The binder covers a surface of bacterial phosphonoacetaldehyde hydrolase made of several loops and the helices beside them, mostly in the latter part of the chain.

Target: MKIQAVIFDLAGTTVQDDNSVVKCLDDALRAGGYEVAFAELNGRMGIPKPLAVRQVATGASDEEIEAIHADFQRRMIAFYRETPDVKEIEGASDTFRWLKSKGIKIGLDTGFDRATVEVLLNRLPWQGLIDASVTSDEVERGRPHPDLIFEAMKRLGVSDVEAVAKVGDTPSDLGEGTSAGCGMVIGVWAGTHTQEQLSSYPHTHLIESVADLPSLLERLDVLA

Starting binder, an 85-residue helical miniprotein: SERRIERLRAELEDIREMIEKYGKTILESIEKVEKAEEEGASEEKIEEAIMFLAMVIAAYFQSLKRYRRTAEELEEAEEEEEEEQ

The predicted pose of the binder on its target:
Amino acid sequence: MKIQAVIFDLAGTTVQDDNSVVKCLDDALRAGGYEVAFAELNGRMGIPKPLAVRQVATGASDEEIEAIHADFQRRMIAFYRETPDVKEIEGASDTFRWLKSKGIKIGLDTGFDRATVEVLLNRLPWQGLIDASVTSDEVERGRPHPDLIFEAMKRLGVSDVEAVAKVGDTPSDLGEGTSAGCGMVIGVWAGTHTQEQLSSYPHTHLIESVADLPSLLERLDVLA
Amino acid sequence: SERRIERLRAELEDIREMIEKYGKTILESIEKVEKAEEEGASEEKIEEAIMFLAMVIAAYFQSLKRYRRTAEELEEAEEEEEEEQ
């Protein structure tokens, strides 16, 4: 089997996240009158944010969910715009350059919407490295459904899902890659979930960080 | 080639362990769906549990396919090593 593309998540996988996404969501929920435990919020990272709100704000009306989601979007955009240091996970761009040197295409998918992603990507040193990105508002179903993967494959020009590796730091990333039938479904534990937490979800491999991806791919002999 | 054979054998053992783990997880996931229904969980939470079960079943079958493919590679590697001797 040869890998033709790698599709990465953002926050917690390729972008540093000191629980900032969970905090923004928690702040929006509290402003909307809902108090939700950290474990409940963290367990839903990576899925579409309106769906995450619906799942944890039990009994909320559609209007309440839309308001909380809009508030979350404003908070998240403000965070990425204003934070002095928006940083990649150590080694992320080096890994991207290594993949490109092997002719492997690089995709991003995310539970964020396009507006948030554009603000985030403008803060990162990834110009010319990313071949395509897909956001949750650009597909019918977000994680753990395969829709983001299939749309990313289309934009990357890759037709064989077994030639795709999905890399992420959340259970929803692992579910997404598994649901799509990706040839590799790789969890990274240096993000928002521990190795133990990720190990209970379907995956093909677990590594500490995206920086370890080149050595994994060489060891498995999956390069062209 | 002895190095390749050892790598493939280790990989087969890892895949076999994953198959066993997913089998247990399937049974646990069935119990989670039953518990969610008994507790009167929301339709969204019940659907989430069913989706997880479906994903583990898919991973189980994918692991079986990986096992078969890796076992065939090992047989080929062992045949090549014998022919070289």
């Amino acid at each position: 089997m040869k890998i033709q593309a790698v599709i990465f998540d953002l926050a917690g996988t390729t972008v540093q996240d000191d629980n900032s996404v969970v905090k923004c969501l928690d702040d929006a929920l509290r402003a909307g009158g809902y108090e939700v435990a950290f474990a409940e919020l963290n367990g839903r990272m990576g899925i579409p944010k309106p769906l995450a709100v619906r799942q944890v704000a039990t009994g909320a009306s559609d209007e309440e969910i839309e308001a909380i989601h809009a508030d979350f979007q404003r908070r998240m955009i403000a965070f990425y715009r204003e934070t002095p240091d928006v940083k990649e996970i150590e080694g992320a761009s080096d890994t991207f350059r290594w993949l490109k040197s092997k002719g492997i295409k690089i995709g991003l998918d995310t539970g964020f919407d396009r507006a948030t992603v554009e603000v985030l990507l403008n803060r990162l040193p990834w110009q010319g490295l990313i071949d395509a990105s897909v956001t949750s508002d650009e597909v019918e179903r977000g994680r753990p459904h395969p829709d983001l993967i299939f749309e990313a494959m289309k934009r990357l020009g890759v037709s064989d899902v077994e030639a795709v590796a999905k890399v992420g730091d959340t259970p929803s990333d692992l579910g997404e890659g598994t649901s799509a039938g990706c040839g590799m479904v790789i969890g990274v534990w240096a993000g928002t979930h521990t190795q133990e937490q990720l190990s209970s979800y379907p995956h093909t491999h677990l590594i500490e960080s995206v920086a370890d991806l080149p050595s994994l791919l060489e060891r498995l002999d999956v390069l062209a | 080639s002895e190095r390749r054979i050892e790598r493939l054998r280790a990989e087969l053992e890892d895949i076999r362990e994953m198959i066993e783990k997913y089998g247990k997880t399937i049974l646990e996931s069935i119990e989670k769906v039953e518990k969610a229904e008994e507790e009167g969980a929301s339709e969204e939470k019940i659907e989430e549990a069913i989706m997880f079960l479906a994903m583990v079943i898919a991973a189980y079958f994918q692991s079986l396919k990986r096992y078969r493919r890796t076992a065939e590679e090992l047989e080929e590697a062992e045949e090549e090593e014998e022919e070289e001797q």

The site centres on the target's loop from Y201 to T204, with S199, P144, H145, G175 and E162 around it. All structures here are predicted, and every binding outcome comes from scoring those modelled interfaces rather than from measurement. Each mutant is built on, and compared with, the best design so far, called the incumbent.

## R7T/F52M

In the binder's first helix, R7 only grazes the target's R219, L220 and D221, while F52, in the second helix, rests on target Y201. The pair of substitutions is predicted to be neutral and is not kept. T7 still brushes R219, and M52 stays on Y201, suggesting that flexible methionine can stand in for the ring here.

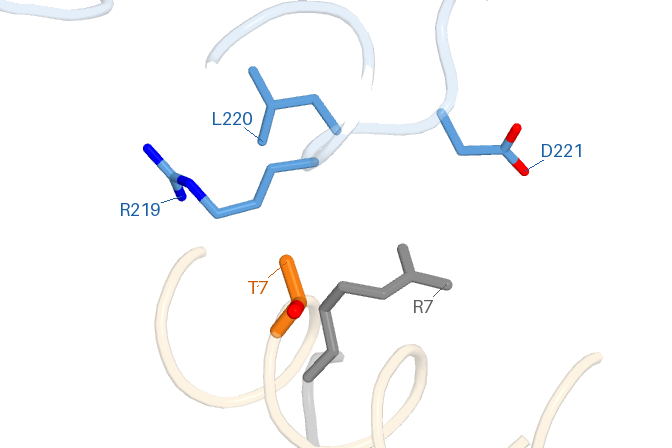
R7T near target R219, L220 and D221, with the old side chain gray, the new one orange and target residues blue. Dashes in these pictures mark polar contacts in a single prediction; a bond that most other predictions lack is treated as absent in the text.

## R4K

Binder R4, early in the first helix, has no lasting contact with the target. Lysine is predicted to be tolerated, with no gain, so the incumbent stands. K4 also makes no steady contact and preserves the charge.

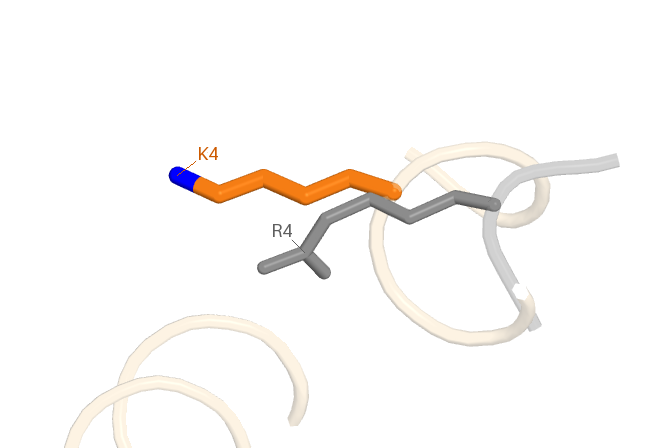
R4K, with no target residue near enough to draw.

## A59Y

A59, in the binder's second helix, lies against target P202. Tyrosine here is predicted to be damaging and is dropped. The model cannot place this mutant with confidence, so its contacts are unknown, but a large ring may not fit where a methyl group sat.

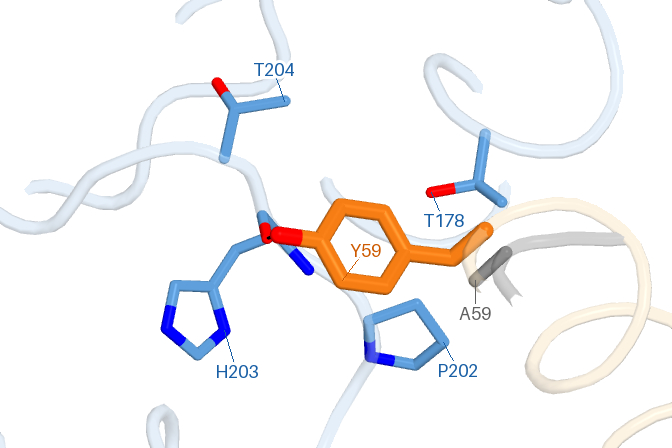
A59Y with target T178, P202, H203 and T204.

## A58K

The neighbouring binder residue, A58, makes no consistent contact. Its replacement by lysine is predicted to be strongly advantageous, and this mutant becomes the incumbent. K58 hydrogen-bonds to the backbone of target S179, while binder M55 shifts from target P144 onto T178 and P202. Lysine's length and terminal amine probably let it reach a backbone carbonyl that alanine cannot use.

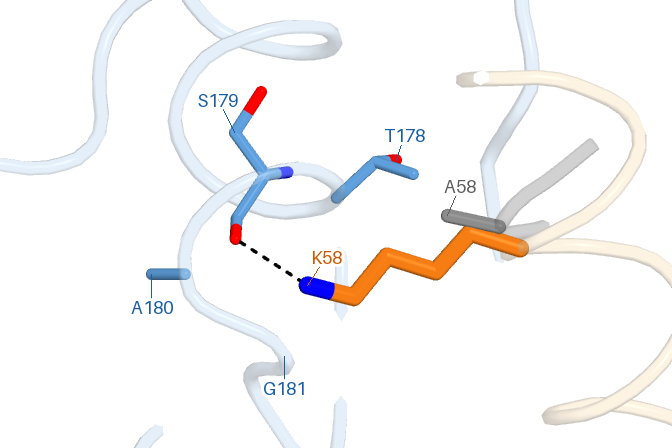
A58K with target T178, S179, A180 and G181.

## K65R

Further along the second helix, binder K65 forms a salt bridge with target E162. The change to arginine is predicted to be neutral, and lysine stays. R65 holds no steady contact despite its positive charge, which suggests that the bridge contributes little.

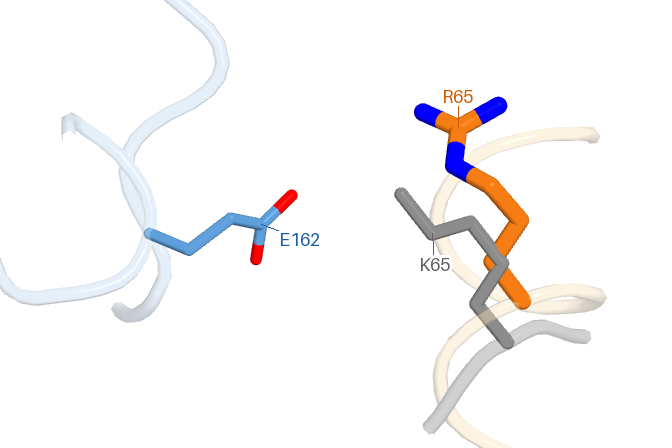
K65R with target E162.

## F52L

Binder F52, which sits on target Y201, now becomes leucine. The substitution is predicted to be severely damaging and is discarded. L52 still touches Y201, but binder M55 leaves target T178 and P202 and returns to P144. Since methionine was tolerated in an earlier pair, aromaticity alone is an unlikely explanation; leucine's shorter, branched shape may seat the helix less well.

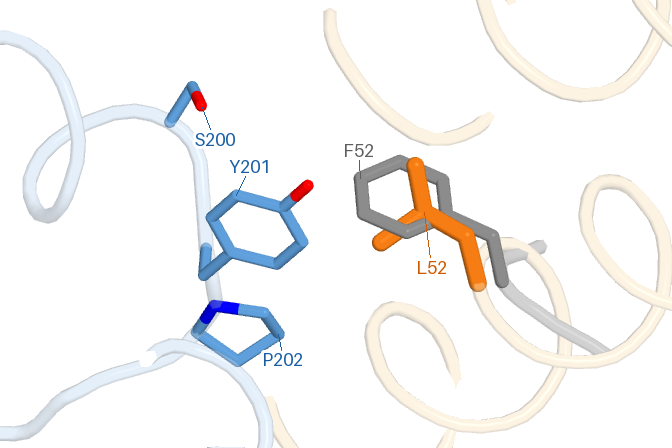
F52L with target S200, Y201 and P202.

## A59V

Valine replaces binder A59, the methyl group against target P202. This mutant is predicted to be very damaging, leaving the incumbent in place. V59 keeps the proline contact. Binder M55 loses its own, although binder F52 gains P202 and R7 gains target D221. Taken with the tyrosine result, this implies little room for anything larger than alanine.

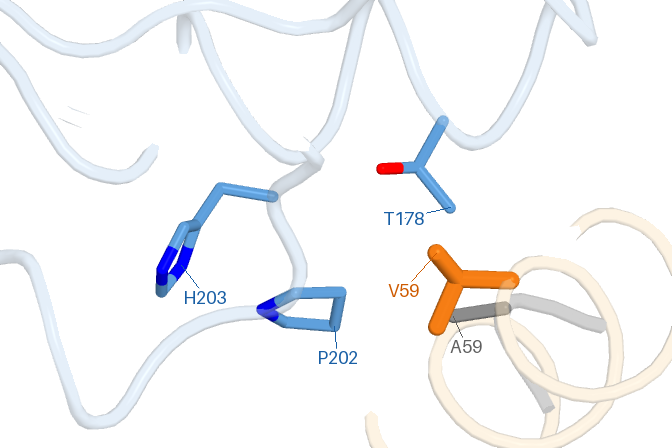
A59V with target T178, P202 and H203.

## Y22W

From the binder's first helix, Y22 leans on target P202 and hydrogen-bonds to the backbone of H203. Tryptophan is predicted to be advantageous and joins K58 in the new incumbent. W22 gives up the hydrogen bond but lies across Y201, P202 and H203, and its broader ring probably covers the loop better.

Other contacts rearrange too. Binder M51, F52 and K58 pick up target H145, P202 and T178, respectively, while binder M18 leaves T204 and M55 leaves T178 and P202.

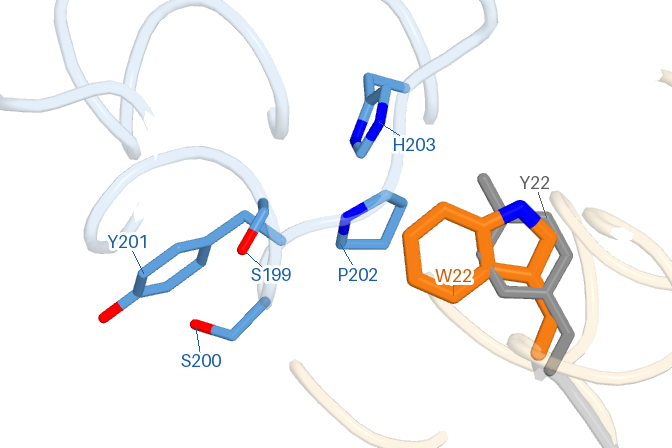
Y22W with target S199, S200, Y201, P202 and H203.

## E44D

Binder E44, near the start of the second helix, only skims target Q55. Shortening it to aspartate is predicted to be neutral, and the substitution is not retained. D44 has no steady contact, so the original touch was probably incidental.

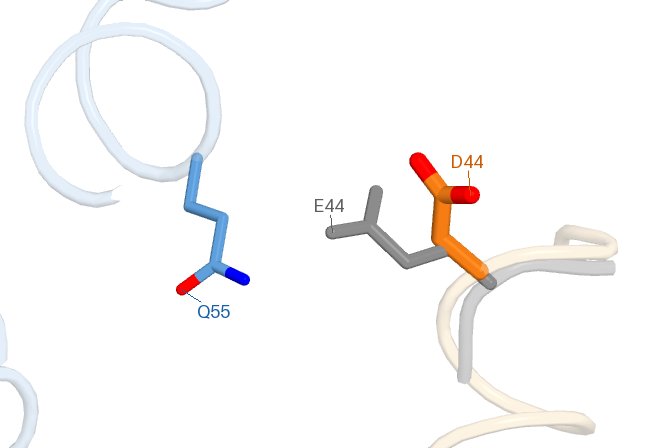
E44D with target Q55.

## W22D/Q62T

Binder W22 spans target Y201 to H203, whereas Q62, in the second helix, lightly touches T178, G181 and C182. Together the substitutions are predicted to be highly damaging, and neither is kept. D22 makes no lasting contact, and T62 grazes G181 and C182. Binder K58 loses its hydrogen bond to target S179, though M55 regains T178 and P202. Trading a broad ring for a small charged group is the likelier cause, but the two effects cannot be separated.

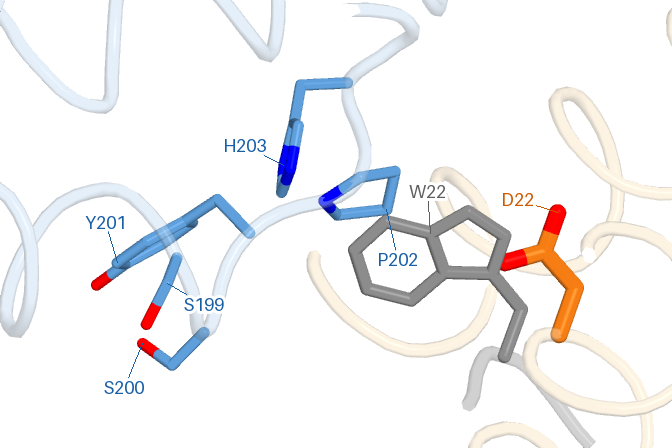
W22D with target S199, S200, Y201, P202 and H203.

## K21H

K21, in the binder's first helix, hydrogen-bonds to the backbone of target S199. Histidine is predicted to be damaging, so lysine remains. H21 keeps that bond, binder W22 adds target S200, and binder R66 gains a hydrogen bond to target H205. These contacts do not explain the decline; lysine's reach or charge may matter.

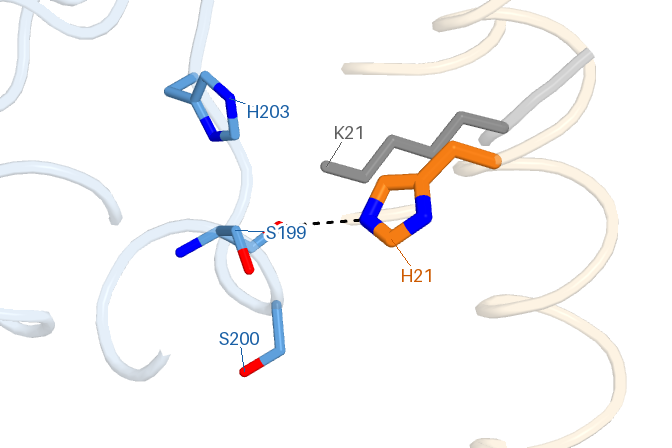
K21H with target S199, S200 and H203.

## R69L

Late in the second helix, binder R69 lies against target M1. Leucine is predicted to be tolerated without benefit and is not adopted. L69 has no steady partner, while binder Q62 gains a hydrogen bond to the backbone of target C182. The M1 contact appears dispensable.

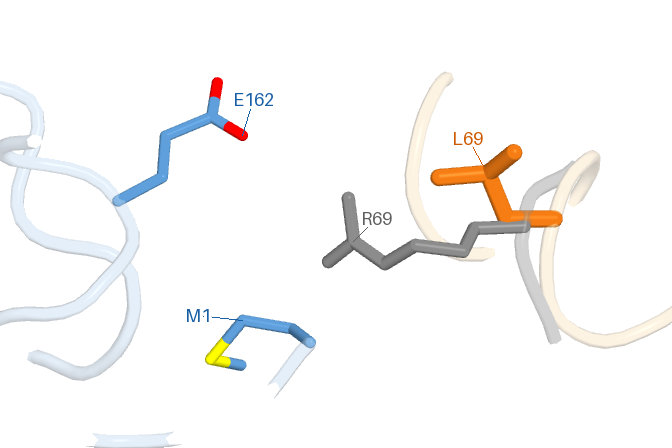
R69L with target M1 and E162.

## K21R/F52L

In the incumbent, K21 bonds to the backbone of target S199, and F52 touches both target Y201 and P202. The double mutant is predicted to be damaging and is set aside. R21 preserves the hydrogen bond, but L52 reaches only Y201, and binder R69 leaves target M1. F52L was unfavorable alone in an earlier design and could account for this result, leaving arginine's own effect unknown.

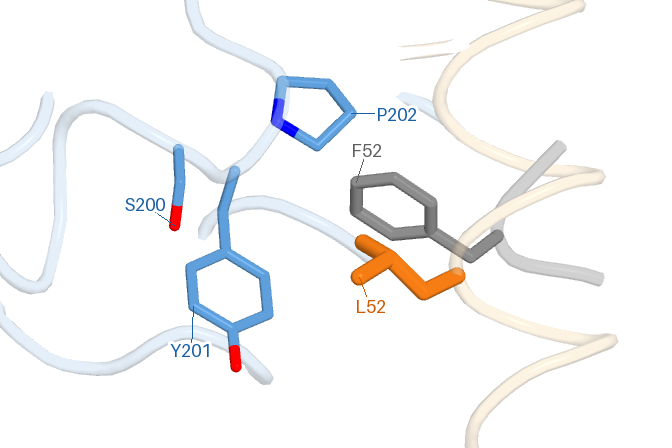
F52L with target S200, Y201 and P202.

## R7D

Binder R7 now rests against target D221 and forms a salt bridge with it. Reversing the charge is predicted to be neutral, and the incumbent is unchanged. D7 touches target R219 instead, while binder E11 gains a salt bridge to R219 and a hydrogen bond to target H205. With both charges on offer, this edge of the target seems able to swap one pairing for another.

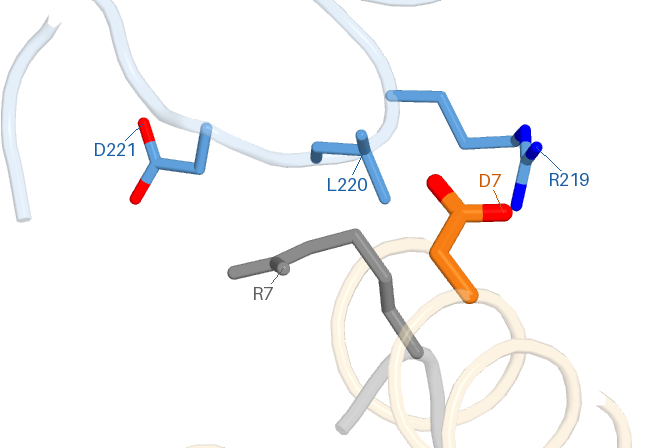
R7D with target R219, L220 and D221.

## M55I/Q62L

In the binder's second helix, M55 sits on target G175, and Q62 brushes T178, G181 and C182. The combination is predicted to be advantageous, and both substitutions are carried forward. I55 contacts P144, G175 and T178 at once, L62 only grazes T178 and G181, and binder M18 returns to target T204 as R69 leaves M1. Compact, branched isoleucine may fill this patch more steadily than methionine, but neither substitution is tested alone, so the credit belongs to the pair.

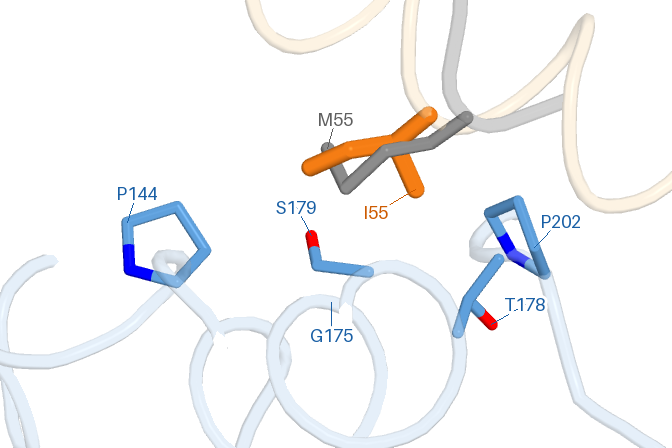
M55I with target P144, G175, T178, S179 and P202.

## What the target wants

The best design overall is Y22W/M55I/A58K/Q62L. It is predicted to bind far better than the starting design, with a confidently modelled interface.

Final binder: SERRIERLRAELEDIREMIEKWGKTILESIEKVEKAEEEGASEEKIEEAIMFLAIVIKAYFLSLKRYRRTAEELEEAEEEEEEEQ

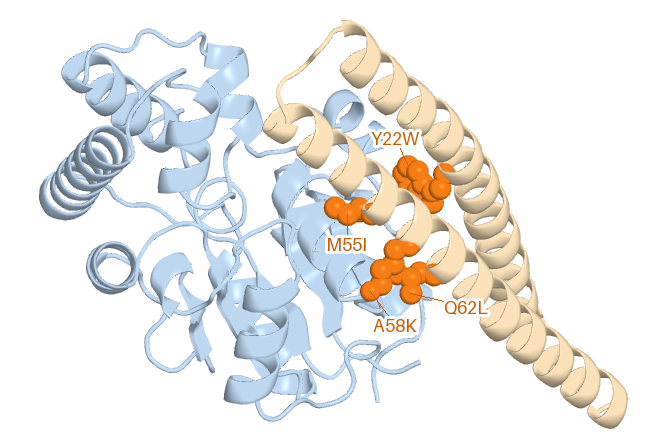
The final complex, with the target pale blue, the binder pale orange and side chains that differ from the start as orange spheres.

The predictions favor close nonpolar coverage of target Y201 to H203: a broad tryptophan at binder position 22, phenylalanine at 52 and a small alanine at 59, with V56 also on P202. They favor lysine at binder 58 to reach the backbone of target S179, and lysine over histidine at 21, beside target S199. Isoleucine at binder 55, covering target P144, G175 and T178, is favored in combination with leucine at 62.

The computed results argue against extra bulk at binder 59, leucine at 52 and, less certainly, aspartate at 22. The substitutions tried at binder positions 4, 7, 44, 65 and 69 make little predicted difference, even where a salt bridge is lost, so the fit around the central loop and the reach to S179 deserve attention first.